# Binding a Mixed Polar and Hydrophobic Face of a Glyoxalase-Family Protein

A binder at this site must cover greasy methionine and aromatic side chains without leaving the charged groups beside them buried and unpaired. The site lies mostly on strands and loops of a glyoxalase/fosfomycin resistance/dioxygenase domain-containing protein from the Patescibacteria group, and the binder is a helical miniprotein of 68 residues. All structures and binding effects described here come from computation, not from experiment.

Target sequence: MDTIQSIYLSFDGKAKEAMEYYQSILGGTLRLQTYGEVMGEKDIQYKDRIIHAYLEHSKILIIARDAHPKYNILAEAPETTHARIASPDETMLSYYFTKLSKGGRVDMPLSRQVWGDAYGMLTDKFGVPWIINIFATEVPTYREKTHVA

Starting binder: MTKPERYQELKDVLAETIEEALNSGEITVSEAREIFNEFLVDLFENKINGMSADEFEEYAEELIEKHQ

Structure prediction before any mutation:
């Protein structure tokens, strides 16, 4: 898979903490911009909240923000938005699954399906739902696709 | 039934249906990946968690047809 996958997350004041946590697990380059820096926000309650955060690692881009009342955007729990990482690298993705689930919950344990891929679902400690998909390195041979009956 | 147990139950039914479609040549492995990923998203979005067994079987058939 060579396509860059973008993950968009909204928080209610936790974006910096969450993105630093994701960087500690995934690695990569993290860039943070606050409302104070970009919008000139002076209110101490909001000036250090994140207007844009970017974590870039390999083919993954995580983009995050904190809600601000002036923009009529309320932070919602991210259970309706999911993050997904897919790769043939079983060691790396198993590590990600274990680390991201700490302090959160495993919604579906990593397990192999008959076509060789492994899939798992978790919700991390910030309430972000994740799907981890480990591609098989050797795929079982199946019949070639036939006309649909 | 707990939410994880419900997810596992639905996953088992869909995985069996996908396996049958793979074995018959109705879908490819690439299509099975797309089908399964959409199913997991539907689980997180609470679109299918309350379905009866009959409703879910129809959902699974429709999901497979969508990706053929």
């Amino acid at each position: 898979m060579d396509t860059i996958q973008s993950i968009y997350l909204s928080f209610d004041g936790k974006a910096k903490e969450a993105m630093e946590y994701y960087q500690s697990i995934l690695g990569g380059t993290l860039r943070l911009q606050t409302y104070g820096e970009v919008m000139g926000e002076k209110d101490i309650q909001y000036k250090d909240r994140i207007i844009h955060a970017y974590l870039e690692h390999s083919k993954i881009l995580i983009i995050a923000r904190d809600a601000h009342p002036k923009y009529n955007i309320l932070a919602e729990a991210p259970e309706t938005t999911h993050a997904r990482i897919a790769s043939p690298d079983e060691t790396m993705l198993s590590y990600y699954f274990t680390k991201l689930s700490k302090g959160g919950r495993v919604d579906m344990p990593l397990s192999r399906q008959v076509w060789g891929d492994a899939y798992g679902m978790l919700t991390d400690k910030f309430g972000v739902p994740w799907i981890i998909n480990i591609f098989a390195t050797e795929v079982p041979t199946y019949r070639e696709k036939t006309h649909v009956a | 039934m707990t939410k994880p147990e419900r997810y596992q139950e639905l996953k088992d039914v869909l995985a069996e249906t996908i396996e049958e479609a793979l074995n018959s040549g109705e879908i490819t492995v690439s299509e099975a990946r797309e089908i399964f990923n959409e199913f997991l998203v539907d689980l997180f979005e609470n679109k299918i968690n309350g379905m009866s067994a009959d409703e879910f079987e129809e959902y699974a058939e429709e999901l497979i047809e969508k990706h053929q």

Each design is made from the current lead, initially the starting binder, and compared with it.

## The surfaces around target Asp107 and Asp117

Y7H+R33M is predicted to be severely damaging. In the lead, Tyr7 of the binder's first helix rests on target Asp107 and Met121, while Arg33 of its second helix forms a salt bridge with target Asp117 and lies against Phe135. Methionine cannot pair with that charge, but the variant yields no reliable complex in which to check this explanation.

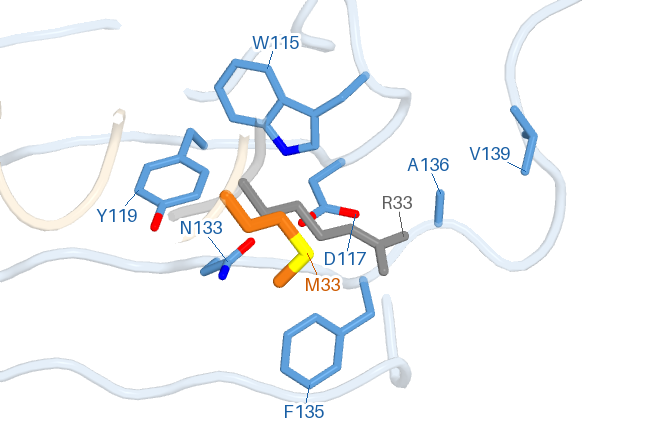
R33M near target Asp117 and Phe135, with the old side chain gray, the new one orange and target residues blue. Each close-up shows one of several predicted models, with close polar atoms joined by dashes; the description keeps to bonds found in a majority of the models.

Y7F+E45S is predicted to be tolerated, with essentially no change, and the lead stays. Binder Phe7 still touches target Asp107 and Met121, suggesting that the tyrosine hydroxyl adds little. Shortening binder Glu45 removes only a glancing contact with target Thr80.

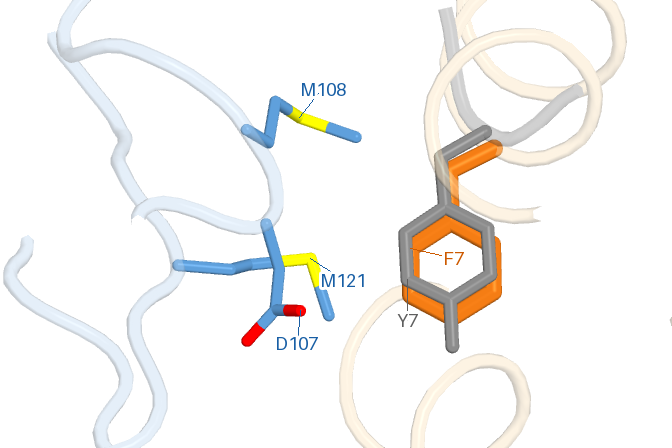
Y7F beside target Asp107, Met108 and Met121.

For P4R+T28V+R33Y, predicted affinity is far lower. The replacements remove a binder proline that grazes target Asp107, a loop threonine against target Lys145, and again the arginine paired with Asp117. With no dependable placement of the variant, their effects cannot be separated.

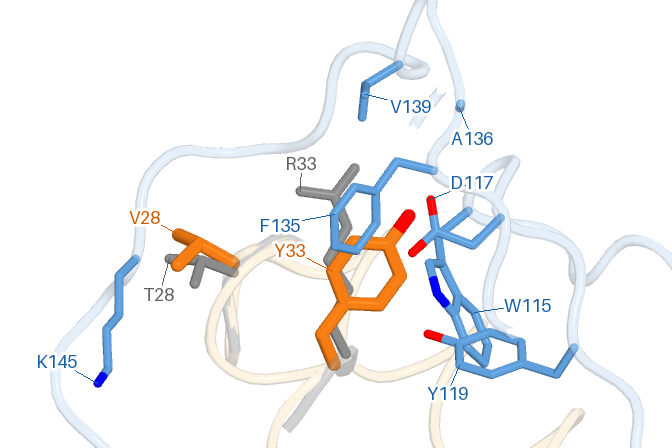
R33Y+T28V laid onto the lead's pose, near target Asp117, Phe135 and Lys145.

## The second helix and the target's strands

N37H+F44Y is predicted to be damaging. Binder Asn37 hydrogen-bonds to target Arg84, whereas histidine merely leans on Arg84 and Ile131. Binder Tyr44 keeps most of phenylalanine's packing, against target Met121, Pro129 and Ile131, and adds hydrogen bonds to Asp107 and the backbone of Leu122 and Trp130. These may not repay the cost of stripping water from a hydroxyl, or the lost bond to Arg84 may dominate.

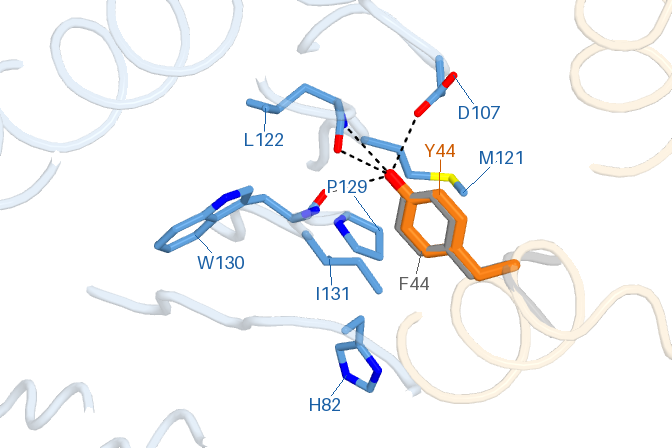
F44Y among target Asp107, Met121, Leu122, Pro129, Trp130 and Ile131.

Predicted affinity is much lower with L22V+F36L+V41A. All three shrink hydrophobic binder side chains: Leu22 on target Trp115 and Tyr142, Phe36 on Gln113, Trp115 and Tyr119, and Val41 on His82. No credible complex emerges, plausibly because too much packing is lost at once.

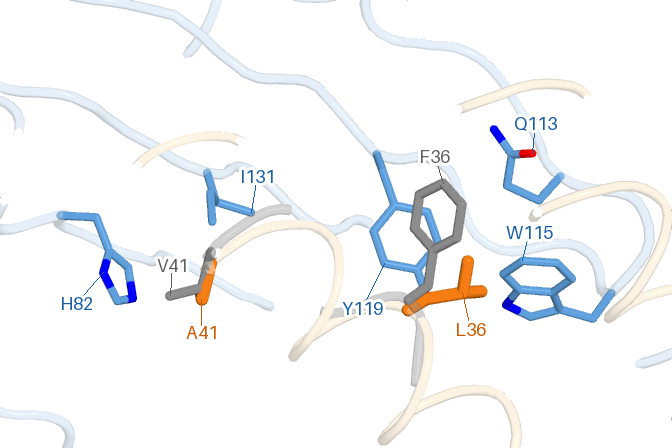
F36L+V41A laid onto the lead's pose, near target His82, Trp115 and Tyr119.

R33H+E45Q is predicted to be strongly damaging. Binder His33 still reaches target Asp117 and Phe135, but a hydrogen bond replaces the salt bridge, and binder Gln45 only brushes target Thr81 and His82. Elsewhere, binder Leu40 and Leu43 leave target Met121, and Phe44 leaves Trp130. A shorter, largely neutral side chain may anchor this helix less well.

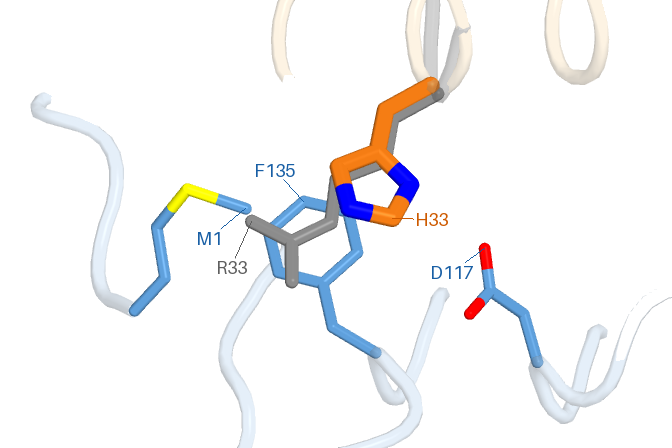
R33H beside target Asp117 and Phe135, with the old binder laid onto the new pose.

R33K+L40K gives far lower predicted affinity and no trustworthy structure. Lysine preserves the charge at binder position 33, though not arginine's broad hydrogen-bonding group. At position 40 it puts a charge where leucine nestles among target Met108, Tyr119, Met121 and Ile131, a likely penalty in itself.

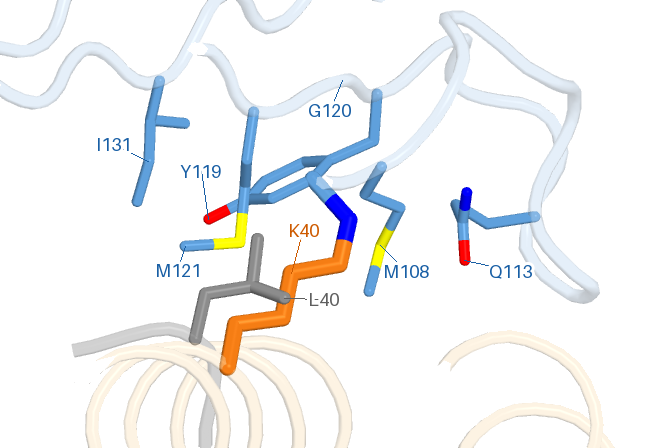
L40K among target Met108, Tyr119, Met121 and Ile131.

## The surfaces around target Met108 and Arg84

K11F+F44Q is predicted to be advantageous and becomes the current lead. On the first helix, binder Lys11 touches only target Met108, whereas phenylalanine also reaches Tyr119 and Met121. Binder Gln44 leaves the hydrophobic patch that Phe44 occupied, lying against target Arg84 and hydrogen-bonding to the backbone of Thr81 and His82. The binder shifts, bringing its Ala15 onto target Trp115 and moving its Tyr7 from Asp107 to His82. The replacements may cooperate, one taking over coverage of Met121 as the other finds polar partners.

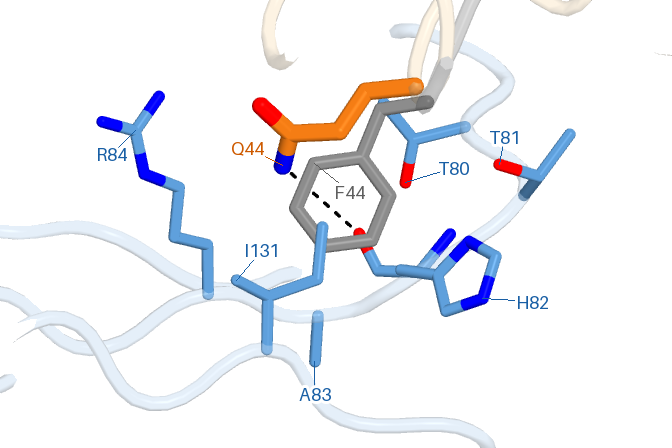
F44Q near target Thr81, His82 and Arg84, with the old binder laid onto the new pose.

Predicted affinity is higher with Y7A+F36M+N37E, which takes over as lead. Binder Ala7 gives up target His82 but retains Met121, and flexible Met36 covers target Trp115 and Tyr119 as phenylalanine did. Binder Glu37 turns the hydrogen bond with target Arg84 into a salt bridge, although the gain cannot be assigned to any single replacement.

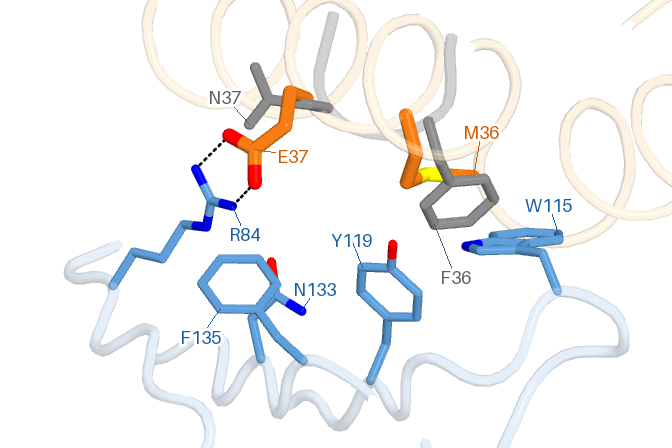
F36M+N37E beside target Arg84, Trp115 and Tyr119.

R33Y+E37D is predicted to be very damaging, and the binder cannot be placed with confidence. Both salt bridges on the second helix are at stake: tyrosine has no charge to offer target Asp117, and aspartate has less reach than glutamate toward target Arg84.

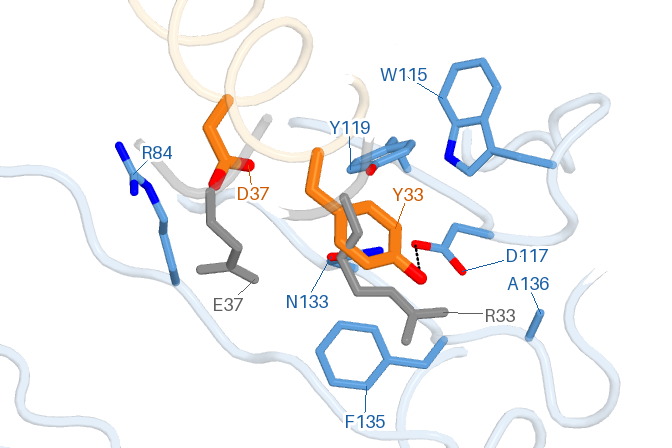
R33Y+E37D near target Arg84, Asp117 and Phe135.

## The first helix and the interface margins

With Q8I+N46H, predicted affinity is sharply lower. In the lead, binder Gln8 lies on target Met108, and loop residue Asn46 on target Thr81. Branched isoleucine or a histidine ring might crowd these edges, but no reliable pose is available to show it.

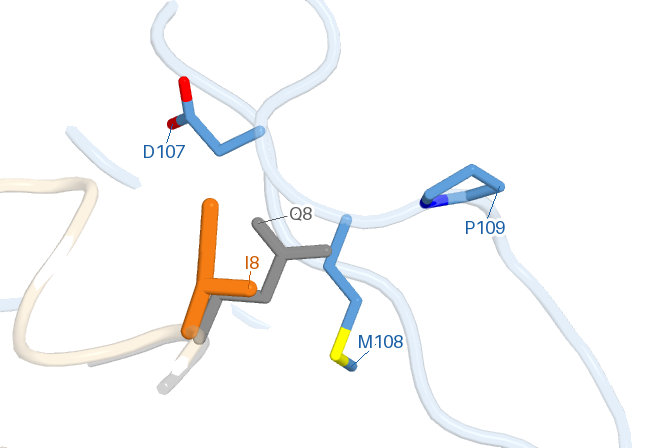
Q8I laid onto the lead's pose, beside target Asp107, Met108 and Pro109.

Q8K+F11Y is predicted to be damaging. Binder Lys8 only skims target Met108 and Ser111. Binder Tyr11 gains hydrogen bonds to target Gln113 and the Ser111 backbone, but loses phenylalanine's contact with Met121. The binder shifts, and its Ala15 leaves target Trp115, so the hydroxyl may be drawing the ring from a better hydrophobic seat.

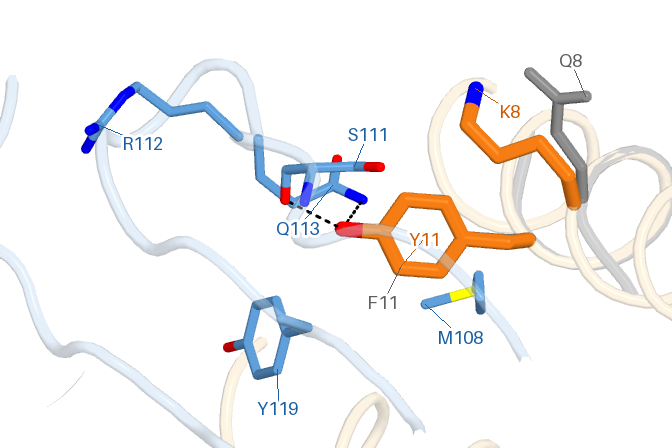
Q8K+F11Y near target Met108, Ser111, Gln113 and Tyr119, with the old binder laid onto the new pose.

N23L+R33P leaves predicted affinity far lower, without a convincing complex. Binder Asn23 makes only a faint contact with target Tyr142. Proline is the likelier cause, since it both removes the salt bridge to target Asp117 and tends to disrupt a helix.

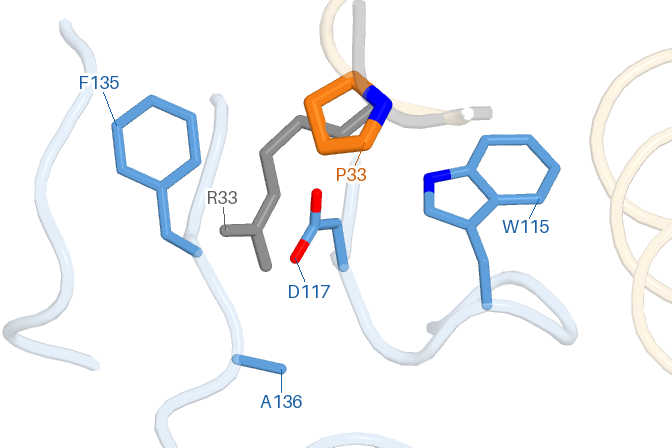
R33P laid onto the lead's pose, near target Asp117 and Phe135.

Q8A+E37N is predicted to be advantageous and is carried forward. Binder Ala8 sits lightly by target Asp107, Met108 and Met121, while restored Asn37 again hydrogen-bonds to target Arg84, so a salt bridge there appears dispensable. Binder Met1 now settles on target Glu79, Thr80 and Thr81, though binder Glu31 loses its salt bridge with target Lys145. A small, helix-favoring alanine may let the first helix seat better, but its effect is not isolated.

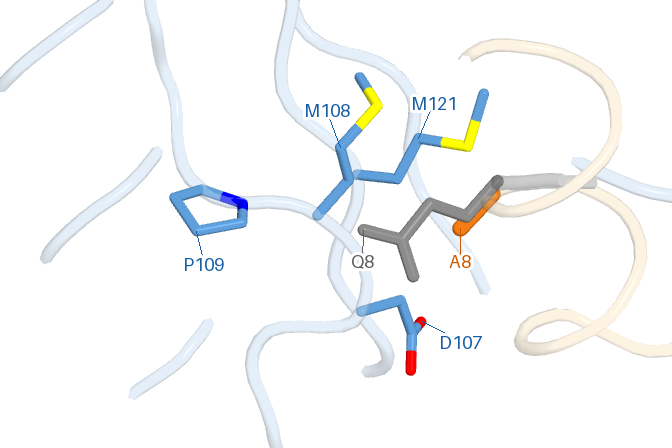
Q8A beside target Asp107, Met108 and Met121.

## The surfaces around target Thr81, Trp115 and Asp117

A8G+R33W+L43F is predicted to be severely damaging, with no dependable structure. Glycine can loosen the first helix. Tryptophan cannot reproduce binder Arg33's salt bridge to target Asp117, which in this lead accompanies a hydrogen bond to the Ala136 backbone. Phenylalanine adds bulk where binder Leu43 packs against target His82 and bonds through its backbone to Thr81.

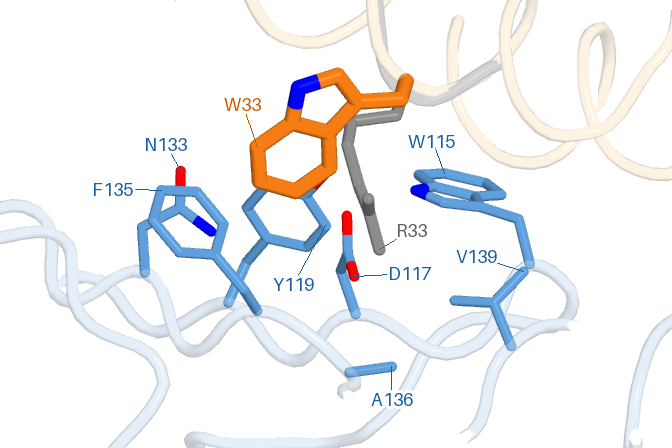
R33W laid onto the lead's pose, near target Trp115, Asp117 and Ala136.

Predicted affinity is much lower for R33Y+L43K, and the binding mode is uncertain. Tyrosine again removes the partner of target Asp117, while lysine substitutes a charged chain for the leucine on target His82. Every design lacking binder Arg33 has fared far worse, which implicates that residue, although it is never replaced alone.

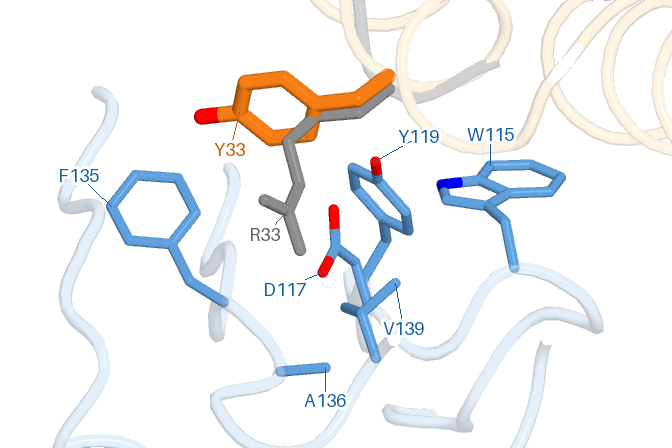
R33Y laid onto the lead's pose, near target Asp117, Phe135 and Ala136.

A8F+A32M is predicted to be damaging. Binder Phe8 packs against target Met108 and Pro109, and Met32 touches target Trp115 just as alanine does. Binder Met1, however, loses its hold on target Glu79, Thr80 and Thr81, suggesting that the added bulk displaces the start of the first helix.

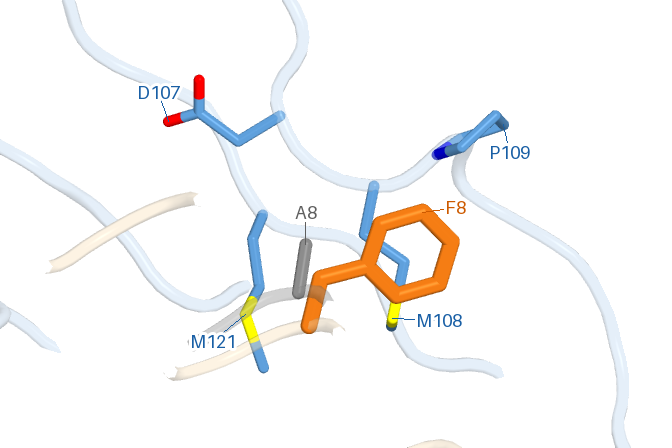
A8F beside target Asp107, Met108, Pro109 and Met121.

## What the target asks of a binder

The best design is the lead established by Q8A+E37N, which differs from the start by Y7A+Q8A+K11F+F36M+F44Q. Its interface is modelled with confidence, and its predicted affinity is far higher than the starting binder's.

Final binder: MTKPERAAELFDVLAETIEEALNSGEITVSEAREIMNEFLVDLQENKINGMSADEFEEYAEELIEKHQ

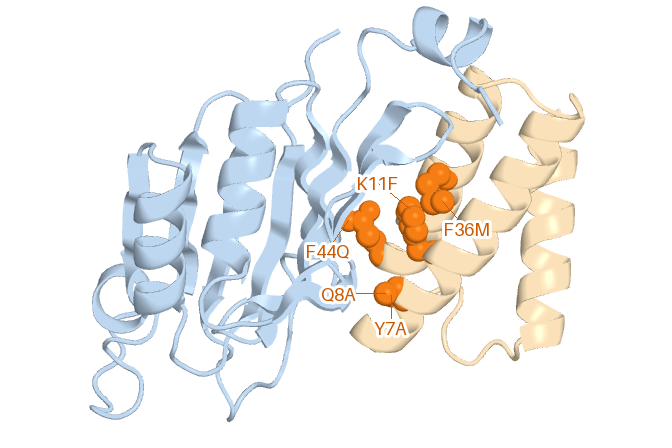
The final complex, with the target pale blue, the binder pale orange and side chains that differ from the start as orange spheres.

The predictions favor a hydrophobic center. Binder Phe11 covers target Met108, Tyr119 and Met121, with Met36 and Leu40 also meeting Tyr119. Binder Ala15, Ile18, Leu22, Val29, Ala32 and Met36 surround target Trp115. Around this center they favor specific polar partners: arginine at binder position 33 for target Asp117, asparagine or glutamate at 37 for Arg84, and, alongside Phe11, glutamine at 44 for the backbone of Thr81 and His82. Alanine suits binder positions 7 and 8.

They argue chiefly against replacing binder Arg33, and also against charge at 40, bulk at 8, a hydroxyl on the ring at 11, and shrinking several hydrophobic contacts together. Because every design combines replacements, these preferences remain inferences about individual positions.